Interviewer: The target is a PilZ domain-containing protein from Nitrospirota: MEKRKSRRIPVRLEAFILTGEKTYMGSIENVSEDGFEYLVESPIMVPEDFHYEKTVEIYFQIPSGEAVHMYCTVKWLSKRSSVDEPLTIGVKIAVPSPKFSGLIQTLDIVSVN

The starting nanobody, numbered sequentially, is: QVQLQESGGGLVQPGGSLRLSCAASGDIRRFSMMGWYRQSPGKQRELVATIFSNGTTYHVYSVKGRFTISRENAKNAWYLQMNSLKPEDTGVYYCHASISPDYDSWGQGTQVTVSS

Modelled complex:
């Protein structure tokens, strides 16, 4: 059983996932210090492009205008009733970039009232 | 450090065309992605188009069908062909490259003004 090390903060950030062979468009739906959930919005032609422990890259722009690019490992995939349902994946960030950590700190300040 | 330099901006009438160029100081075959962003007055910088190392391209909805990103590996350059320009396309256009995770570079920007 995997436990989260830190609180998940809801967000909605458009992002690309690079699998080496393909590029997917979607959105980051929540973040923590070392992970996030990603909703795949582009058509998924090959669901096997996302499997447990696959190393992928995430690329997105944070609200400050800076670009974030990190290696991630797929930790889980949502179960789907049909191929028409969007795929959600959970990932662990290999080494969180300072830009990403700064985003988390900024979001923590705003969300903690 | 990889350096990027934009060129090709200017003033054009609505419906006109411009081609932006981005020259890189490094071998772009090794870049994970190369792209174009724009910033309109009073707004944050936004993605316009991206080309990935595998050749896949992406264009945001507002420019799809009008703008085309491309690259020339031999010249270490990528381009944005902008057709059917509208006043809302006015802004400073920046090229950007993400060479690898945690390693990216921005150009200094080139002004595009679409006005009659």
């Amino acid at each position: 059983m995997e436990k989260r090390k830190s609180r998940r903060i809801p967000v909605r950030l458009e992002a690309f996932i690079l699998t080496g062979e393909k590029t997917y468009m979607g959105s980051i739906e929540n973040v923590s210090e070392d992970g996030f959930e990603y909703l795949v919005e582009s058509p998924i032609m090959v669901p096997e492009d996302f499997h447990y422990e696959k190393t992928v890259e995430i690329y997105f722009q944070i609200p400050s205008g800076e670009a974030v690019h990190m290696y991630c490992t797929v930790k889980w995939l949502s179960k789907r009733s049909s191929v028409d349902e969007p795929l959600t994946i959970g990932v662990k960030i290999a080494v969180p970039s300072p830009k990403f950590s700064g985003l988390i700190q900024t979001l923590d300040i705003v969300s903690v009232n | 450090q990889v350096q990027l330099q934009e060129s090709g901006g200017g003033l054009v009438q609505p419906g006109g065309s411009l081609r932006l160029s981005c020259a890189a100081s490094g071998d772009i075959r090794r870049f994970s992605m190369m792209g174009w962003y724009r910033q309109s007055p009073g707004k944050q910088r936004e993605l316009v188009a991206t080309i990935f190392s595998n050749g896949t391209t992406y264009h945001v909805y507002s420019v799809k069908g009008r703008f085309t990103i491309s690259r020339e590996n031999a010249k270490n350059a990528w381009y944005l062909q902008m057709n059917s320009l509208k006043p809302e396309d006015t802004g400073v256009y920046y090229c950007h490259a993400s060479i690898s995770p945690d390693y990216d570079s921005w150009g200094q920007g080139t002004q595009v003004t679409v006005s009659s």

Designer: Every structure here is computed, and every binding outcome comes from assessing those modelled interfaces, not from measurement.

Interviewer: The binder's Pro101, in CDR3, rests against target His69, Met70 and Tyr71. Could proline 101 to asparagine give a tighter hold?

Designer: No, the predicted hold is far looser, with no reliable pose. Proline's ring may both fit this patch and stiffen the loop.

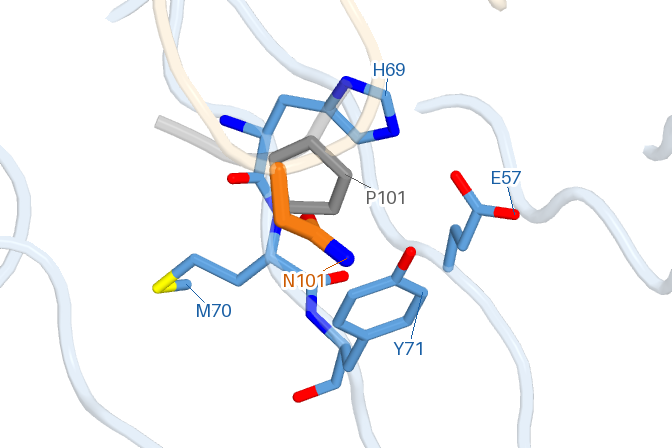
Proline 101 to asparagine, overlaid on the parent's pose near His69, Met70 and Tyr71, with the old side chain gray, the new orange and target residues blue. Dashes in these pictures mark polar contacts in a single prediction; the text goes by what most predictions agree on, which may be fewer bonds.

Interviewer: Take phenylalanine 52 to leucine, tyrosine 58 to valine and aspartate 102 to tyrosine. Both original rings touch target Phe16, and Asp102 bonds backbone to backbone with target His69. Does this design retain, exceed or fall short of the parent's binding?

Designer: It falls far short in prediction and finds no convincing pose. Losing aromatic surface could matter, but no swap is isolated.

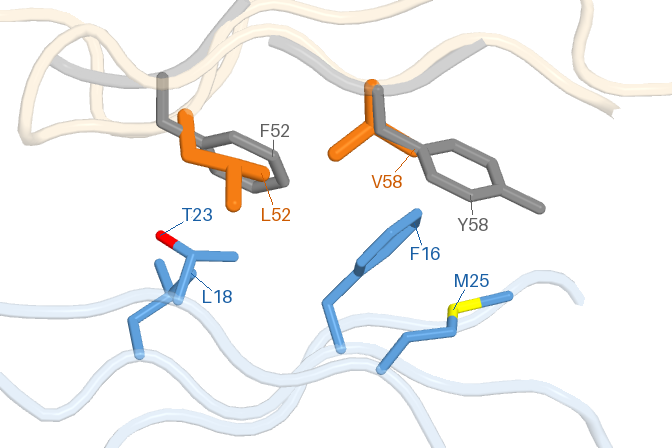
Phenylalanine 52 to leucine and tyrosine 58 to valine, overlaid on the parent's pose near Phe16, Leu18, Thr23 and Met25.

Interviewer: Suppose we combine serine 32 to tyrosine, asparagine 54 to serine and aspartate 104 to lysine. On the target, Ser32 grazes Glu57 and His69, Asn54 hydrogen-bonds to Glu21's backbone, and Asp104 pairs with Lys99. What happens?

Designer: Predicted binding changes little, but the pose differs. Tyr32 and Ser54 hydrogen-bond to target Gln61, and Lys104 pairs with target Glu14 and Glu41. These contacts may compensate for the old ones. The parent stays.

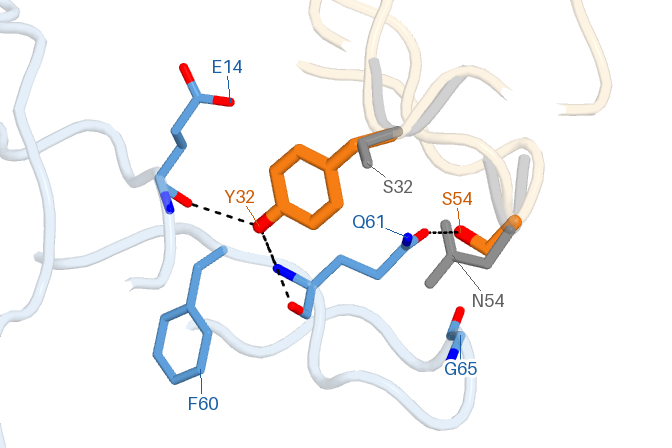
Asparagine 54 to serine and serine 32 to tyrosine near Glu14, Gln61 and Gly65, with the old binder overlaid on the new pose.

Interviewer: His96 lies against target Tyr59. Could histidine 96 to phenylalanine tighten the grip?

Designer: No, the modelled grip loosens. Phe96 meets target Ala67 instead, while binder Tyr37 and Asp102 lose their hydrogen bonds to Tyr59 and His69. The larger, nonpolar ring probably disturbs its neighbours.

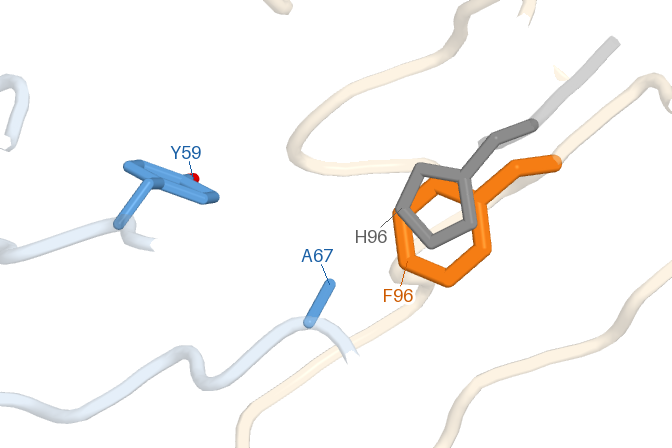
Histidine 96 to phenylalanine beside Tyr59 and Ala67.

Interviewer: How does proline 101 to leucine, at the target's His69 to Tyr71 patch, compare with the parent?

Designer: It falls far short in prediction, without a dependable pose. Hydrophobicity alone apparently cannot replace proline's shape.

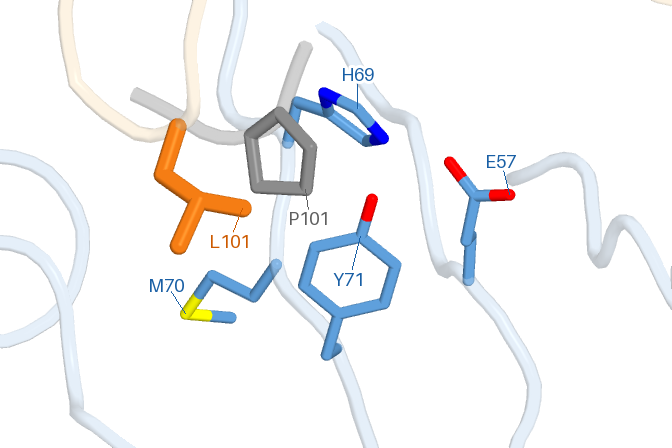
Proline 101 to leucine beside Glu57, His69, Met70 and Tyr71.

Interviewer: Suppose we introduce serine 32 to methionine, serine 98 to arginine and serine 100 to arginine. Ser98 touches target Tyr59 and hydrogen-bonds to His69, which the other two only brush.

Designer: Binding is expected to weaken greatly, and no pose is trustworthy. Arginine may crowd position 98, though any of these swaps could contribute.

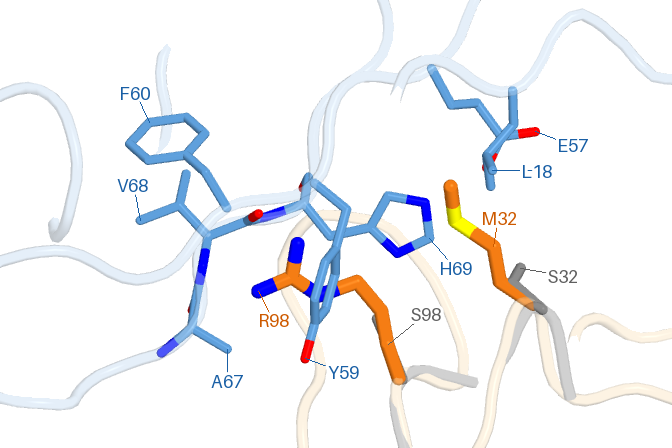
Serine 98 to arginine and serine 32 to methionine, overlaid on the parent's pose near Glu57, Tyr59 and His69.

Interviewer: Could proline 101 to valine, aspartate 102 to glutamine and aspartate 104 to isoleucine hold tighter? The first two sit at target His69, and Asp104 pairs with target Lys99.

Designer: No, the predicted hold is much looser, with no settled pose. That fits the other proline replacements, but removing the salt bridge could also hurt.

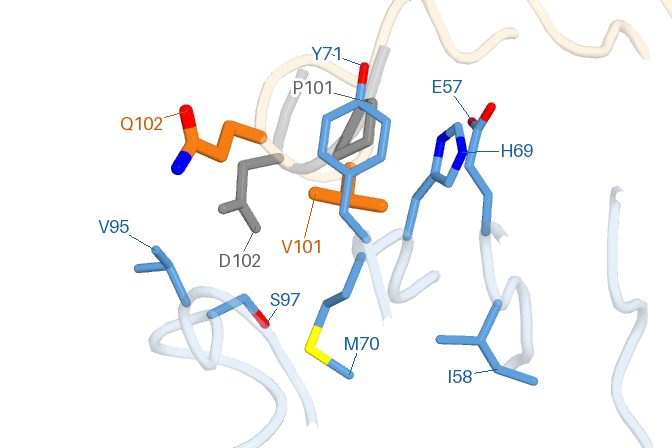
Proline 101 to valine and aspartate 102 to glutamine, overlaid on the parent's pose near His69, Met70 and Tyr71.

Interviewer: Thr56, in CDR2, hardly reaches target Thr23. Does threonine 56 to glutamate match, beat or trail the parent?

Designer: It beats the parent in predicted binding and replaces it. Glu56 forms a salt bridge with target Lys22 and hydrogen-bonds to Thr23's side chain and backbone. Its reach and charge probably outweigh binder Asn54 losing its bond to Glu21.

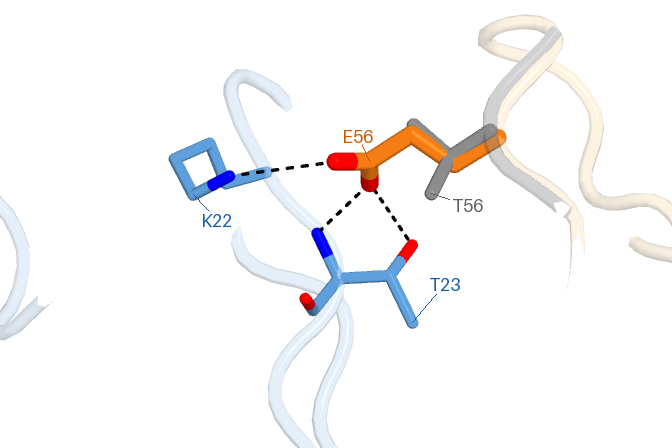
Threonine 56 to glutamate beside Lys22 and Thr23.

Interviewer: Ser32 only skims target Glu57 and His69. What would serine 32 to phenylalanine do?

Designer: Predicted binding weakens. The ring contacts target Leu18, Glu57, Tyr59 and His69, but binder Met33 loses Leu18 and His69, and Ser98 loses its packing against His69. The ring seems to displace useful contacts.

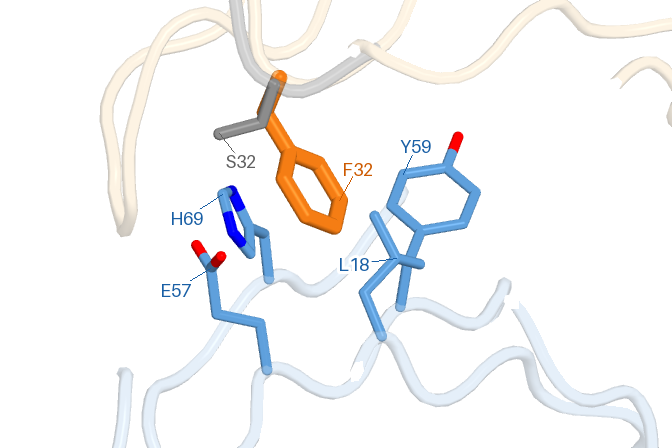
Serine 32 to phenylalanine among Leu18, Glu57, Tyr59 and His69.

Interviewer: Could phenylalanine 52 to valine, asparagine 54 to lysine and glutamate 56 to alanine tighten the hold? Phe52 covers target Phe16, Leu18 and Thr23, while Asn54 grazes and Glu56 bonds to Lys22 and Thr23.

Designer: No, the computed hold is far looser, and the pose is uncertain. The swaps remove a ring and an acid and put positive charge near Lys22, all plausible costs.

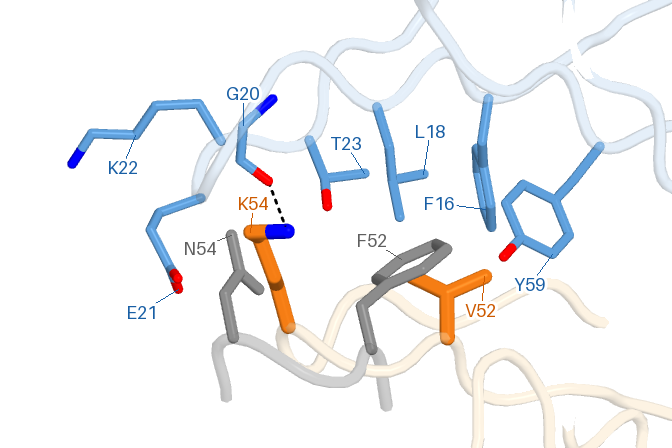
Phenylalanine 52 to valine and asparagine 54 to lysine near Phe16, Leu18, Lys22 and Thr23.

Interviewer: Consider glutamate 56 to aspartate, tyrosine 58 to histidine and serine 100 to threonine. The originals meet target Lys22 and Thr23, Phe16 and Met25, and, faintly, His69, respectively. How does this design compare?

Designer: It retains the predicted binding, so the parent stays. Asp56 keeps the Thr23 hydrogen bonds without the salt bridge, and His58 and Thr100 keep the old contacts. The bridge may be dispensable.

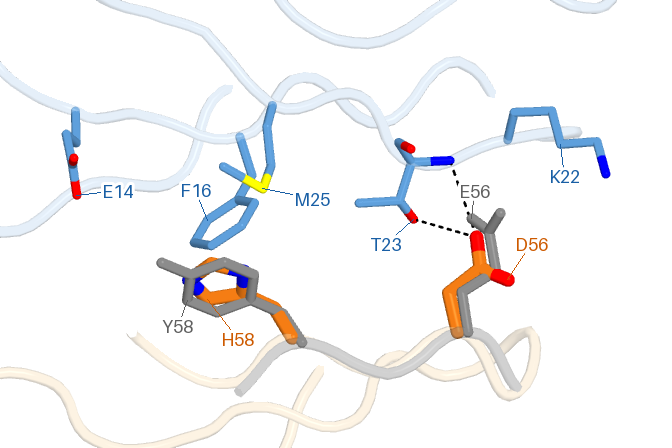
Glutamate 56 to aspartate and tyrosine 58 to histidine near Phe16, Lys22, Thr23 and Met25.

Interviewer: Suppose we make only serine 100 to asparagine, where the serine brushes target His69.

Designer: Binding is expected to weaken. Asn100 also just brushes His69, so the contacts don't explain it.

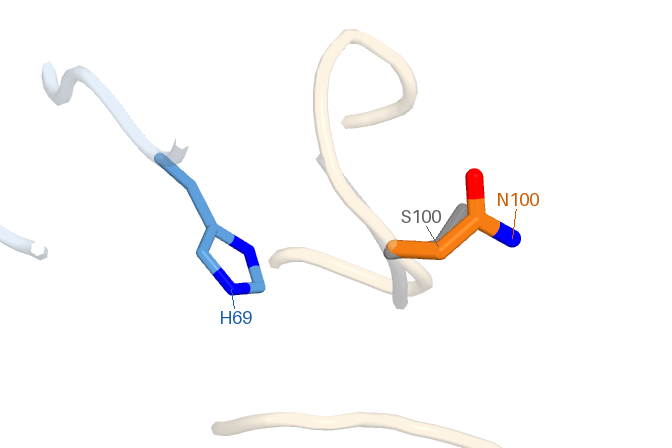
Serine 100 to asparagine beside His69.

Interviewer: Asn54 sits loosely by target Glu21, Lys22 and Thr23. Could asparagine 54 to aspartate give a tighter hold?

Designer: Yes, the predicted hold tightens, making this the parent. Asp54 hydrogen-bonds to Thr23's side chain and backbone, probably because a carboxylate is a strong acceptor. The pose shifts, with binder Glu46 and Leu47 reaching target Gly65 and Tyr59, and framework contacts with Gln61 dropping away.

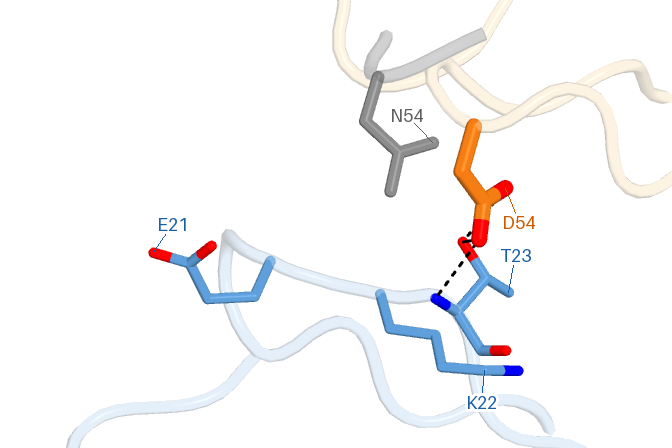
Asparagine 54 to aspartate beside Glu21, Lys22 and Thr23.

Interviewer: How does a design with arginine 30 to serine, aspartate 54 to asparagine and tyrosine 58 to valine compare? Arg30 has no lasting target contact, Asp54 grips Thr23, and Tyr58 touches Phe16.

Designer: It falls far short in prediction. Asn54 loses the Thr23 bonds and the pose shifts, although Val58 still touches Phe16. Undoing the aspartate probably contributes, but the other swaps may too.

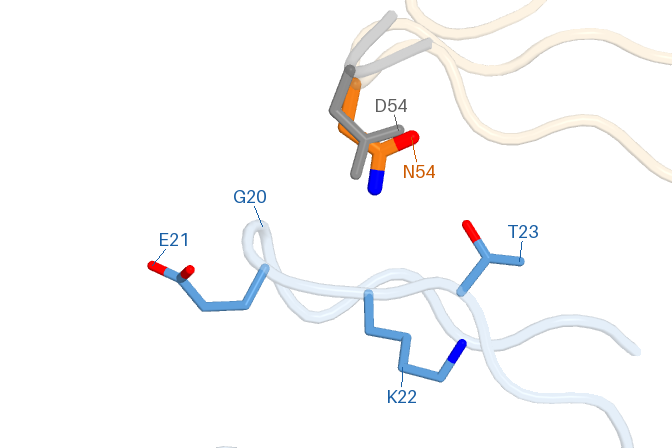
Aspartate 54 to asparagine near Glu21, Lys22 and Thr23, with the old binder overlaid on the new pose.

Interviewer: In this parent, Pro101 touches target Glu57 as well as His69, Met70 and Tyr71. What would proline 101 to asparagine do here?

Designer: Predicted binding drops sharply. The pose shifts, and Asn101 makes a backbone hydrogen bond with His69, which apparently cannot replace the ring's packing.

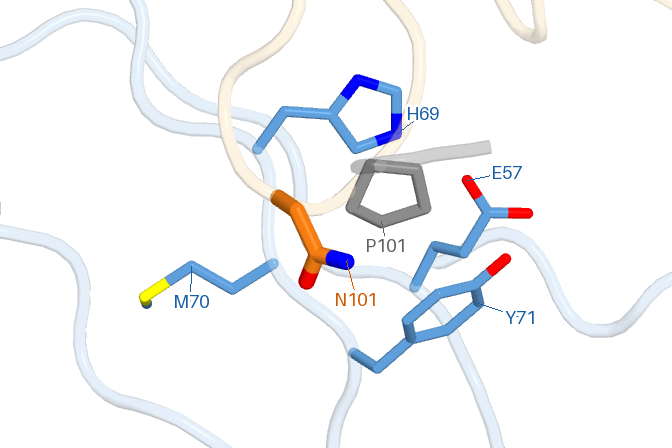
Proline 101 to asparagine beside Glu57, His69, Met70 and Tyr71.

Interviewer: Could serine 32 to arginine, methionine 33 to leucine and tyrosine 58 to phenylalanine tighten the hold? On the target, Ser32 skims Leu18, Glu57 and His69, Met33 contacts Tyr59 and His69, and Tyr58 meets Phe16.

Designer: Yes, the modelled hold is tighter, and this becomes the parent. Arg32 lies along Leu18, hydrogen-bonds to Gly20's backbone and forms a salt bridge with Glu57. Leu33 and Phe58 keep the old contacts. Arginine's reach and charge suit the site, though its contribution isn't isolated.

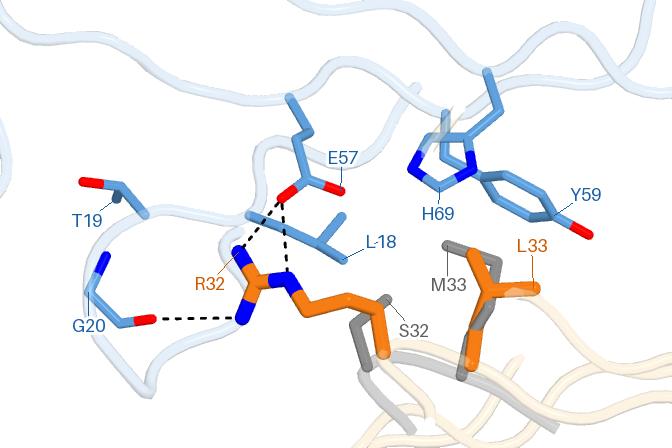
Serine 32 to arginine and methionine 33 to leucine near Leu18, Gly20, Glu57, Tyr59 and His69.

Interviewer: Phe52 spans target Phe16, Leu18, Thr23 and Tyr59. Does phenylalanine 52 to leucine retain, exceed or fall short of the parent's binding?

Designer: It falls far short in prediction, leaving no credible pose. Leucine probably lacks the broad, flat face needed to cover these residues.

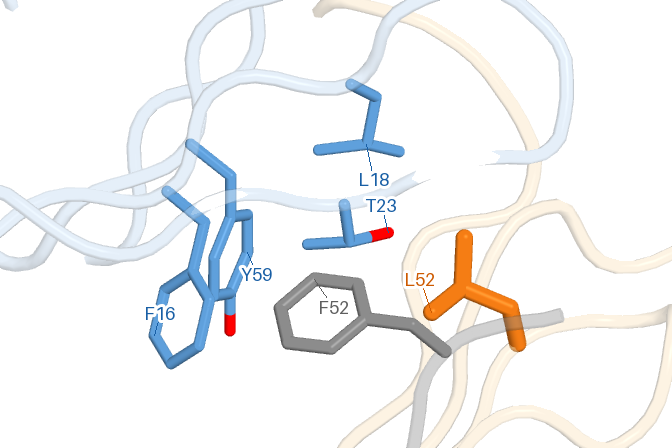
Phenylalanine 52 to leucine among Phe16, Leu18, Thr23 and Tyr59.

Interviewer: Which design is best overall?

Designer: The one carrying Arg32, Leu33, Asp54, Glu56 and Phe58. Its modelled interface is confident, and its predicted binding is far better than the start's.

Its sequence is: QVQLQESGGGLVQPGGSLRLSCAASGDIRRFRLMGWYRQSPGKQRELVATIFSDGETFHVYSVKGRFTISRENAKNAWYLQMNSLKPEDTGVYYCHASISPDYDSWGQGTQVTVSS

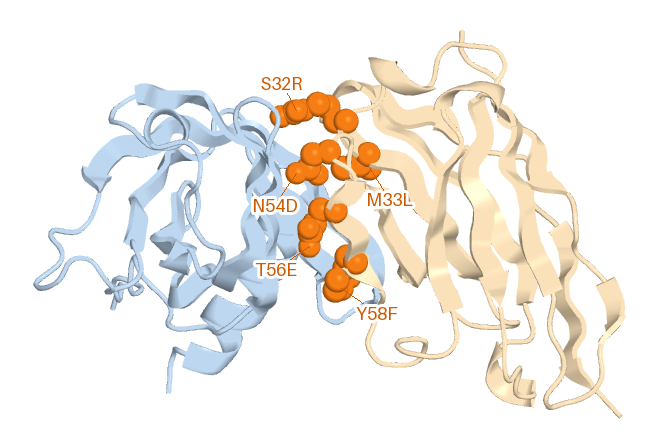
The whole final complex, with the target pale blue, the binder pale orange and side chains that differ from the start as orange spheres.

Interviewer: What does this target want from a binder?

Designer: The predictions favor covering its exposed strands with rings and nonpolar side chains: binder Phe52 over Phe16, Leu18 and Tyr59, Phe58 against Phe16, Leu33 against Tyr59 and His69, and Pro101 against His69, Met70 and Tyr71.

Around that core, they favor acids at binder positions 54 and 56, near target Lys22 and Thr23. In the final model, Asp54 supplies the hydrogen bonds while Glu56 simply rests against Thr23. Binder Ser98 hydrogen-bonds to target His69, and Arg32 reaches target Glu57, though the support for both comes from combined swaps.

They argue against replacing Pro101, shrinking Phe52, or putting phenylalanine at binder positions 32 or 96 or asparagine at 100. Added contacts appear to help only when they don't cost better ones nearby.